The binder covered a largely helical surface of small ribosomal subunit protein uS2m, where leucine, isoleucine, valine and tyrosine side chains lay among lysines and arginines. Every structure and outcome described here was computed, and none came from a binding measurement.

Target sequence: MTIHAAVIQKLLNTGAHLGRRAAEHHFKQYAYGTRNGMTIIDSDKTLICLRSAAHFVANLAHMRGNIFFVNTNPLFDEIIELTSRRIQGDSYNHNRAMNLWKMGGFLTNSYSPKKFRSRHKKLCFGPTTMPDCVVVFDSERKSSVILEASKLQIPVVAIVDPNVPLEFFEKITYPVPARDSVKFVYLFCNVITKCFVAEQMKLGIKEGSNEDLMKDLAA

Starting design, a 66-residue minibinder of three helices: MSESERLLLKFLPLFDKFFKESDKFLEYAEKNGRYSEEEFEKGDKSFDKINLDEFFDLFDEELEEQ

Co-folded model of the target and the binder:
Amino acid sequence: MTIHAAVIQKLLNTGAHLGRRAAEHHFKQYAYGTRNGMTIIDSDKTLICLRSAAHFVANLAHMRGNIFFVNTNPLFDEIIELTSRRIQGDSYNHNRAMNLWKMGGFLTNSYSPKKFRSRHKKLCFGPTTMPDCVVVFDSERKSSVILEASKLQIPVVAIVDPNVPLEFFEKITYPVPARDSVKFVYLFCNVITKCFVAEQMKLGIKEGSNEDLMKDLAA
Amino acid sequence: MSESERLLLKFLPLFDKFFKESDKFLEYAEKNGRYSEEEFEKGDKSFDKINLDEFFDLFDEELEEQ
């Protein structure tokens, strides 16, 4: 292990390199090796892919695009909410992702009513404003949101594990190869949302309060 | 020491602090069954000190050398 690789692994400090499964053929480009039948993911590839995703998300914010988070693991829901609620305006739509994306037609037929809460029987609709990017935290083998986003030509950012099906992998625009540990998801959310929010604030600072910033710099 | 190595040493303690704060946030959640906004804000402030543009530029320079 090089000094560079050791530093990067320490900086991740999340276990993101510890894939849980053997790699599919299309995932082998991200693999460093195997240990006990489990893929060791190349941390350099994880960071390259994360940087590419972050750069795209910052550019999306610059163009005032909408970003939409999709998640099935309840451990990540509150992390996503806490990191992303600082996103300004209607650029974020996590609340509409609570299991609605599992129904099919979440994106492609968003105006049709959907019923998912048996206790309340509320009519639920898909998003009223189409996202310009969908961020997926766990790729289920049959996740309809990835397939729907592909049909609508909406870019997909996703954390991918070694056994990701080829069908989904081909439709993920910005795959981030990593183990989806809670700690890595926390880092991932912070990187994605902070890059988005930072660009939003640059646009707001230029339009509103640049004088106060200039005074601070002059001191 | 190269400027790249100096910048990496700059980022190591910042990431270490962020990871320590994230551990406290997650430990609170495990212990109490809910996330603490106070513990979140500590990690948020720690992460705000990390200049991601500088960090990714450093990473890109190392990739170009390969």

The binder's F18, F25 and F40 gathered around target Y186, while its F47, L52 and F56 met target V191. Acidic binder residues paired with target R51, R85, R86, K183 and K194. This was the first working design, the one on which edits were made and against which they were judged.

## Trial 1: D48E/L52T/F56V

With D48E/L52T/F56V, the binder ranked lower. D48 had formed a salt bridge with target K194, L52 and F56 had covered target V191, and F56 had also reached target R51 and A54. The variant had no reliable pose, but the smaller threonine and valine plausibly left that patch underfilled.

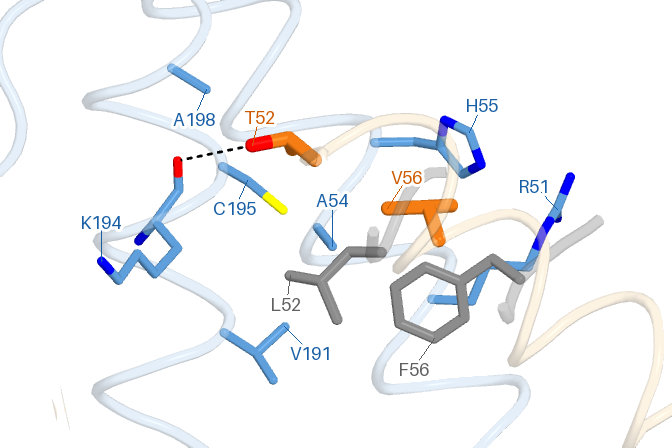
F56V and L52T near target R51, A54 and V191, with old side chains in gray, new ones in orange and target residues in blue. Dashes in these pictures mark polar contacts in a single prediction; the description keeps to bonds found in a majority of the models.

## Trial 2: F18S/Y35H

F18S/Y35H was predicted to weaken binding greatly. F18 had rested against target Y186, L187 and N190, a surface that serine is probably too small to cover. Y35, in a binder loop, had touched target E78 and I79 and hydrogen-bonded to the backbone of target L75. The new contacts were uncertain, and either edit could have been responsible.

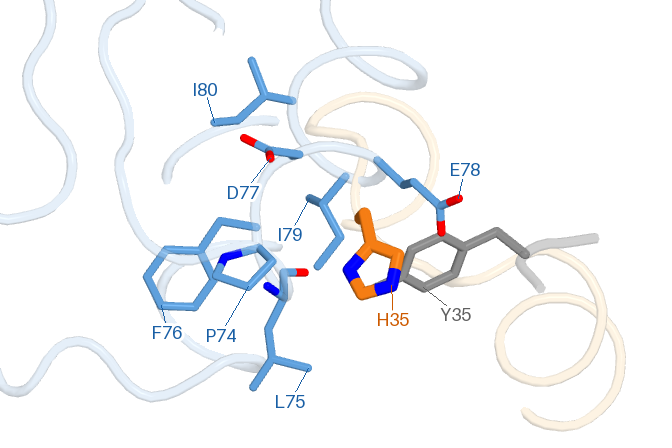
Y35H laid onto the working design's pose, near target L75, E78 and I79.

## Trial 3: F18I/F19Y/F40W

The F18I/F19Y/F40W variant underperformed by a wide margin in silico. F18 and F40 had flanked target Y186, and F19 had met target T14 and K183. Although no dependable pose emerged, shape offered a possible explanation: branched isoleucine and bulky tryptophan are hydrophobic, yet neither fills space as phenylalanine does.

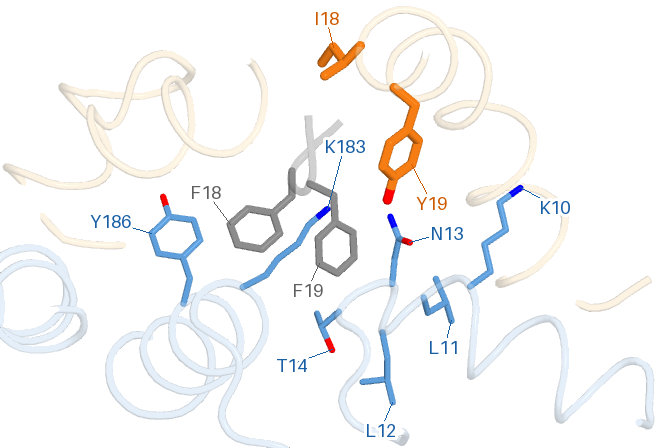
F19Y and F18I laid onto the working design's pose, near target T14, K183 and Y186.

## Trial 4: D23H/Y35L/D53S/F55I

D23H/Y35L/D53S/F55I made the design less likely to bind, by the model. D53 and F55, on the third helix, had made little or no steady contact. Suspicion therefore fell on losing the charge that paired D23 with target K183, or the Y35 ring beside target E78 and I79. The variant's placement was too uncertain to check either idea.

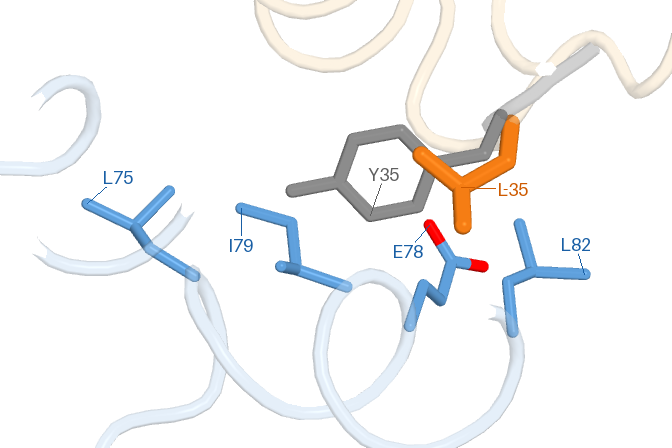
Y35L beside target L75, E78, I79 and L82.

## Trial 5: F18L/F19R/E62N

F18L/F19R/E62N ranked below the working design. It removed the first-helix rings facing target Y186 and K183, along with the glutamate that had hydrogen-bonded to target H4. Arginine may also have been repelled by target K183, though there was no trustworthy pose to show it.

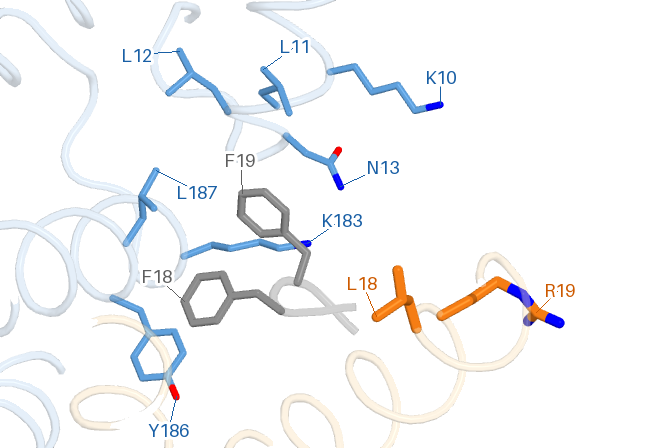
F19R and F18L superimposed on the working design's pose, near target K10, K183 and Y186.

## Trial 6: Y35R/D60Y

Predicted binding weakened sharply with Y35R/D60Y. D60 had paired with target R51, a salt bridge that neutral tyrosine cannot form. Arginine at binder position 35 might have suited target E78, but it also brought charge toward the hydrophobic target I79. Where the new side chains settled remained unresolved.

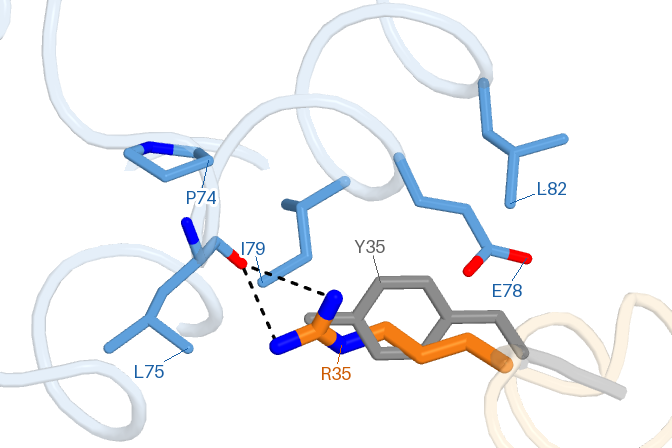
Y35R near target E78, I79 and L82.

## Trial 7: F40Y/E41L

In silico, F40Y/E41L underperformed. On the second helix, F40 had nestled among target L82, T83 and Y186, whereas E41 had no lasting partner. The edits added a hydroxyl to that site and removed a negative charge next door. Lacking a reliable new pose, the contacts did not explain the decline.

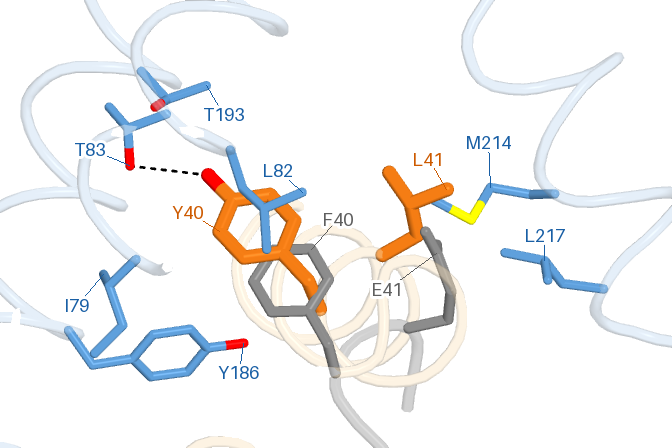
F40Y and E41L with target I79, L82, T83 and Y186.

## Trial 8: L52I/E62K

L52I/E62K ranked lower, leaving the starting sequence as the working design. L52 had touched target V191, and E62 had hydrogen-bonded to target H4. Altered branching may have disturbed the first contact, or charge reversal the second, but the variant could not be placed with confidence.

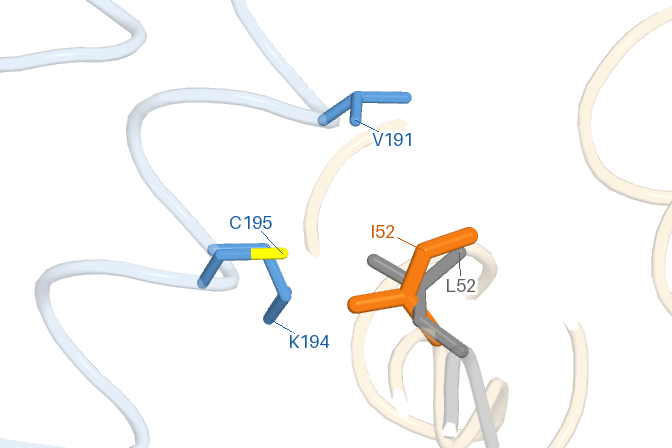
L52I beside target V191, K194 and C195.

## Trial 9: F19N/R34K/Y35I/L63I

With F19N/R34K/Y35I/L63I, the binder was more likely to bind, by the model, and all four edits entered the working design. N19 still touched target K183 and added a hydrogen bond to the backbone of target L11, suggesting that a small amide suited this site. I35 gave up the tyrosine's hydrogen bond and lay against target E78 and L82.

I63 stayed on target I48, K34 remained without a steady partner, and the unedited F55 gained contact with target L47. No single edit could be credited.

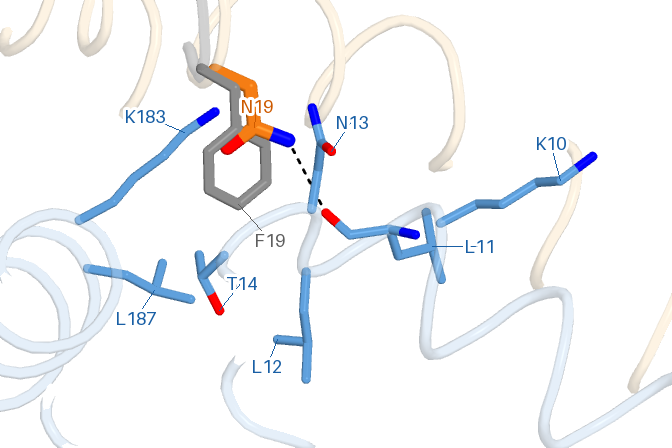
F19N among target K10, L11, T14 and K183.

## Trial 10: E41Q/F56E/E62T

E41Q/F56E/E62T ranked far below the new working design. E41 and E62 had only grazed the target, while F56 had lain against target L50, R51 and V191. The variant's pose was uncertain, but a carboxylate on that largely nonpolar patch was a plausible cost, even with an arginine nearby.

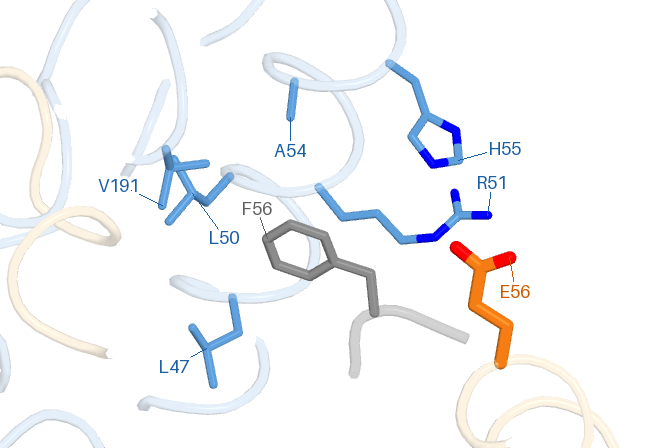
F56E laid onto the working design's pose, near target L50, R51 and V191.

## Trial 11: F40Y/F59M

F40Y/F59M was predicted to strengthen binding greatly, and both edits were carried forward. Y40 kept the ring against target L82 and Y186, reached target I79 and hydrogen-bonded to target T83, as its added hydroxyl would allow. It also made a backbone hydrogen bond with target Y186. Flexible M59 retained target H4, I8 and L47 and added target V7.

Elsewhere, binder L9 met target I3, and L12 shifted from target L11 to A6 and V7, while N19's hydrogen bond and E37's salt bridge to target R85 disappeared. F40Y had also featured in trial 7, so its companion edit or the surrounding sequence evidently mattered.

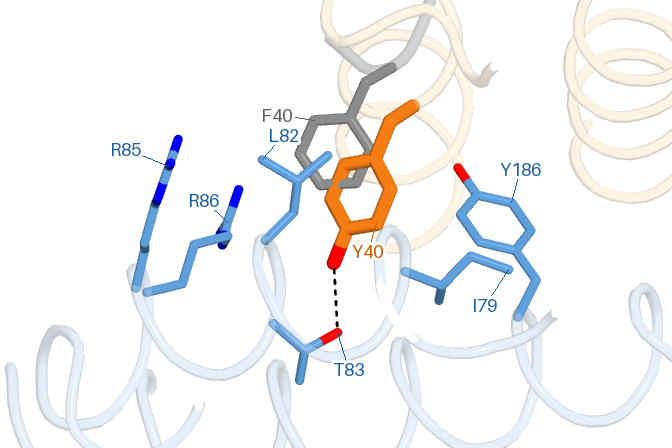
F40Y among target I79, L82, T83 and Y186.

## Trial 12: E39K/D48L/F56G

E39K/D48L/F56G underperformed heavily in silico, and the binder adopted a different pose. D48 had made a backbone hydrogen bond with target K194, whereas L48 merely brushed target E78. F56 had covered target L47 and R51, but G56 had no steady contact, nor did K39. Replacing a packed ring with glycine, which also tends to loosen helices, may have helped dislodge the binder.

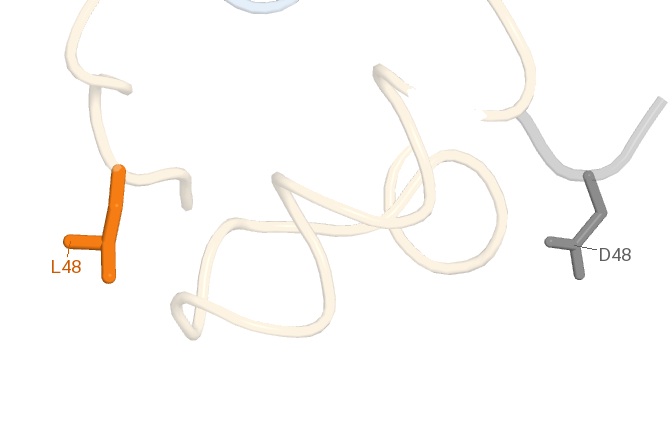
D48L with the old binder laid onto the new pose, and no target residue close enough to draw.

## Trial 13: L8W/F47H/L52Y/M59L

The model judged L8W/F47H/L52Y/M59L much less likely to bind. F47 had spanned target L187, N190, V191 and K194, of which the more polar H47 kept only N190. L59 held target L47 but lost target H4, V7 and I8. The larger W8 picked up those residues, and Y52 extended to target C195, yet this apparently could not offset the thinner packing at binder positions 47 and 59.

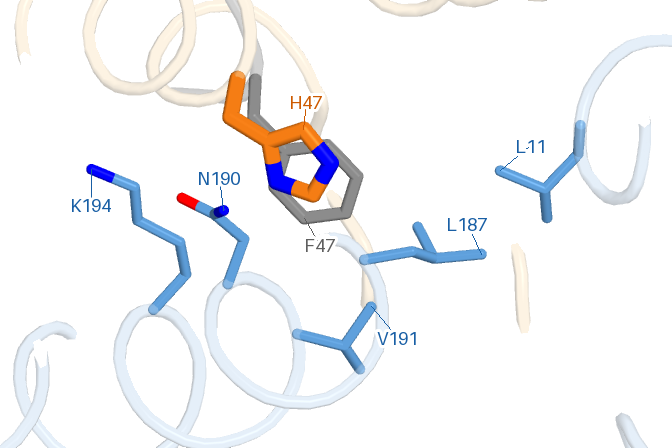
F47H facing target L187, N190, V191 and K194.

## Trial 14: R6K/D16E/D44F

R6K/D16E/D44F outperformed the working design in silico and replaced it. F44 surrendered the aspartate's salt bridge to target R86 and backbone hydrogen bond with target Y186, but lay against target R86, T193 and K194. Arginine and lysine have long hydrocarbon stems, which probably suited the ring. Binder E41 now also leaned on target R86, and E37 regained its salt bridge with target R85.

K6 had no steady contact, and E16 lost the salt bridge to target K10. D44F thus seemed the likeliest contributor, though it was never tested alone.

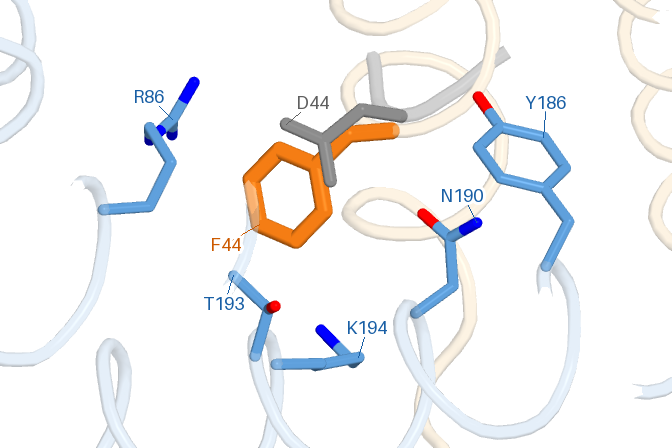
D44F beside target R86, T193 and K194.

## Trial 15: F15K/S22L/E41D/D57Y

F15K/S22L/E41D/D57Y ranked far lower and was not kept. F15 had covered target V7, K10 and L11, an unpromising site for another positive charge, and S22 had sat against target Y186, where leucine may have been crowded. The other edits shortened the acid paired with target R86 and removed one paired with target R51. Without a dependable pose, these explanations remained conjecture.

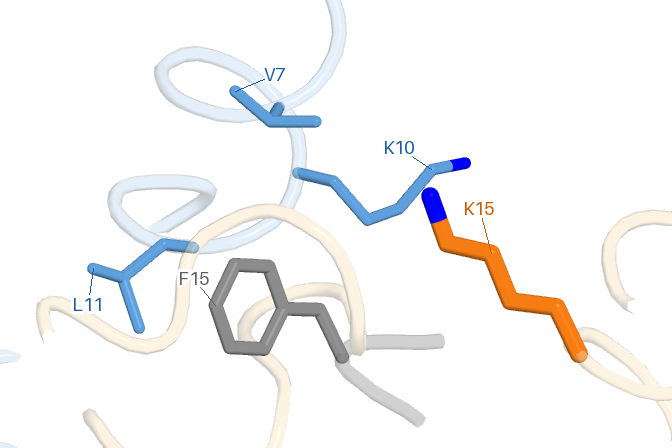
F15K superimposed on the working design's pose, near target V7, K10 and L11.

## What the predictions favored

The best design came from trial 14, combined the edits of trials 9, 11 and 14, and ranked far above the start.

Final sequence: MSESEKLLLKFLPLFEKFNKESDKFLEYAEKNGKISEEEYEKGFKSFDKINLDEFFDLMDEEIEEQ

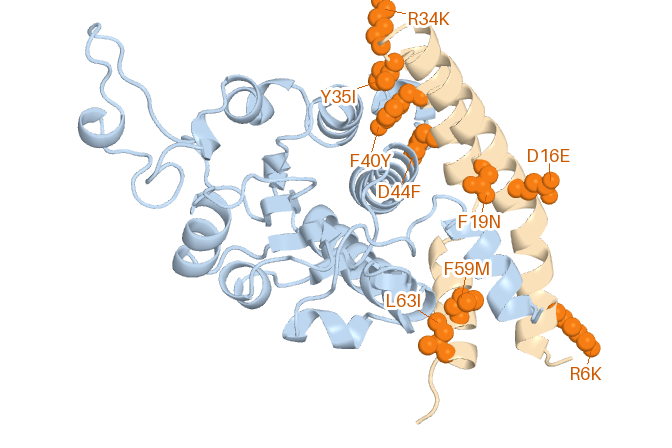
The whole final complex, with the target pale blue, the binder pale orange and side chains that differ from the start as orange spheres.

The predictions favored aromatic side chains at binder positions 18, 25, 40, 44 and 47, along the target helix running through Y186 and K194. Hydrophobic F15, L52, F56 and M59 extended the cover over target V7, L11, L47, A54 and V191. Tyrosine at 40, asparagine at 19 and isoleucine at 35 were preferred in combination with other edits, the first two offering hydrogen bonds to target T83 and the backbone of target K10.

Around this packing, the favored design kept acids at positions 23, 37, 41, 48, 57 and 60, opposite target K183, R85, R86, K194 and R51, although position 44 showed that a salt bridge could be traded for packing. The changes to avoid, as far as grouped edits could show, were replacing phenylalanine at 15, 18, 47 or 56 with smaller, polar or charged residues, substituting L52, and removing the acids facing target R51, K183 or K194.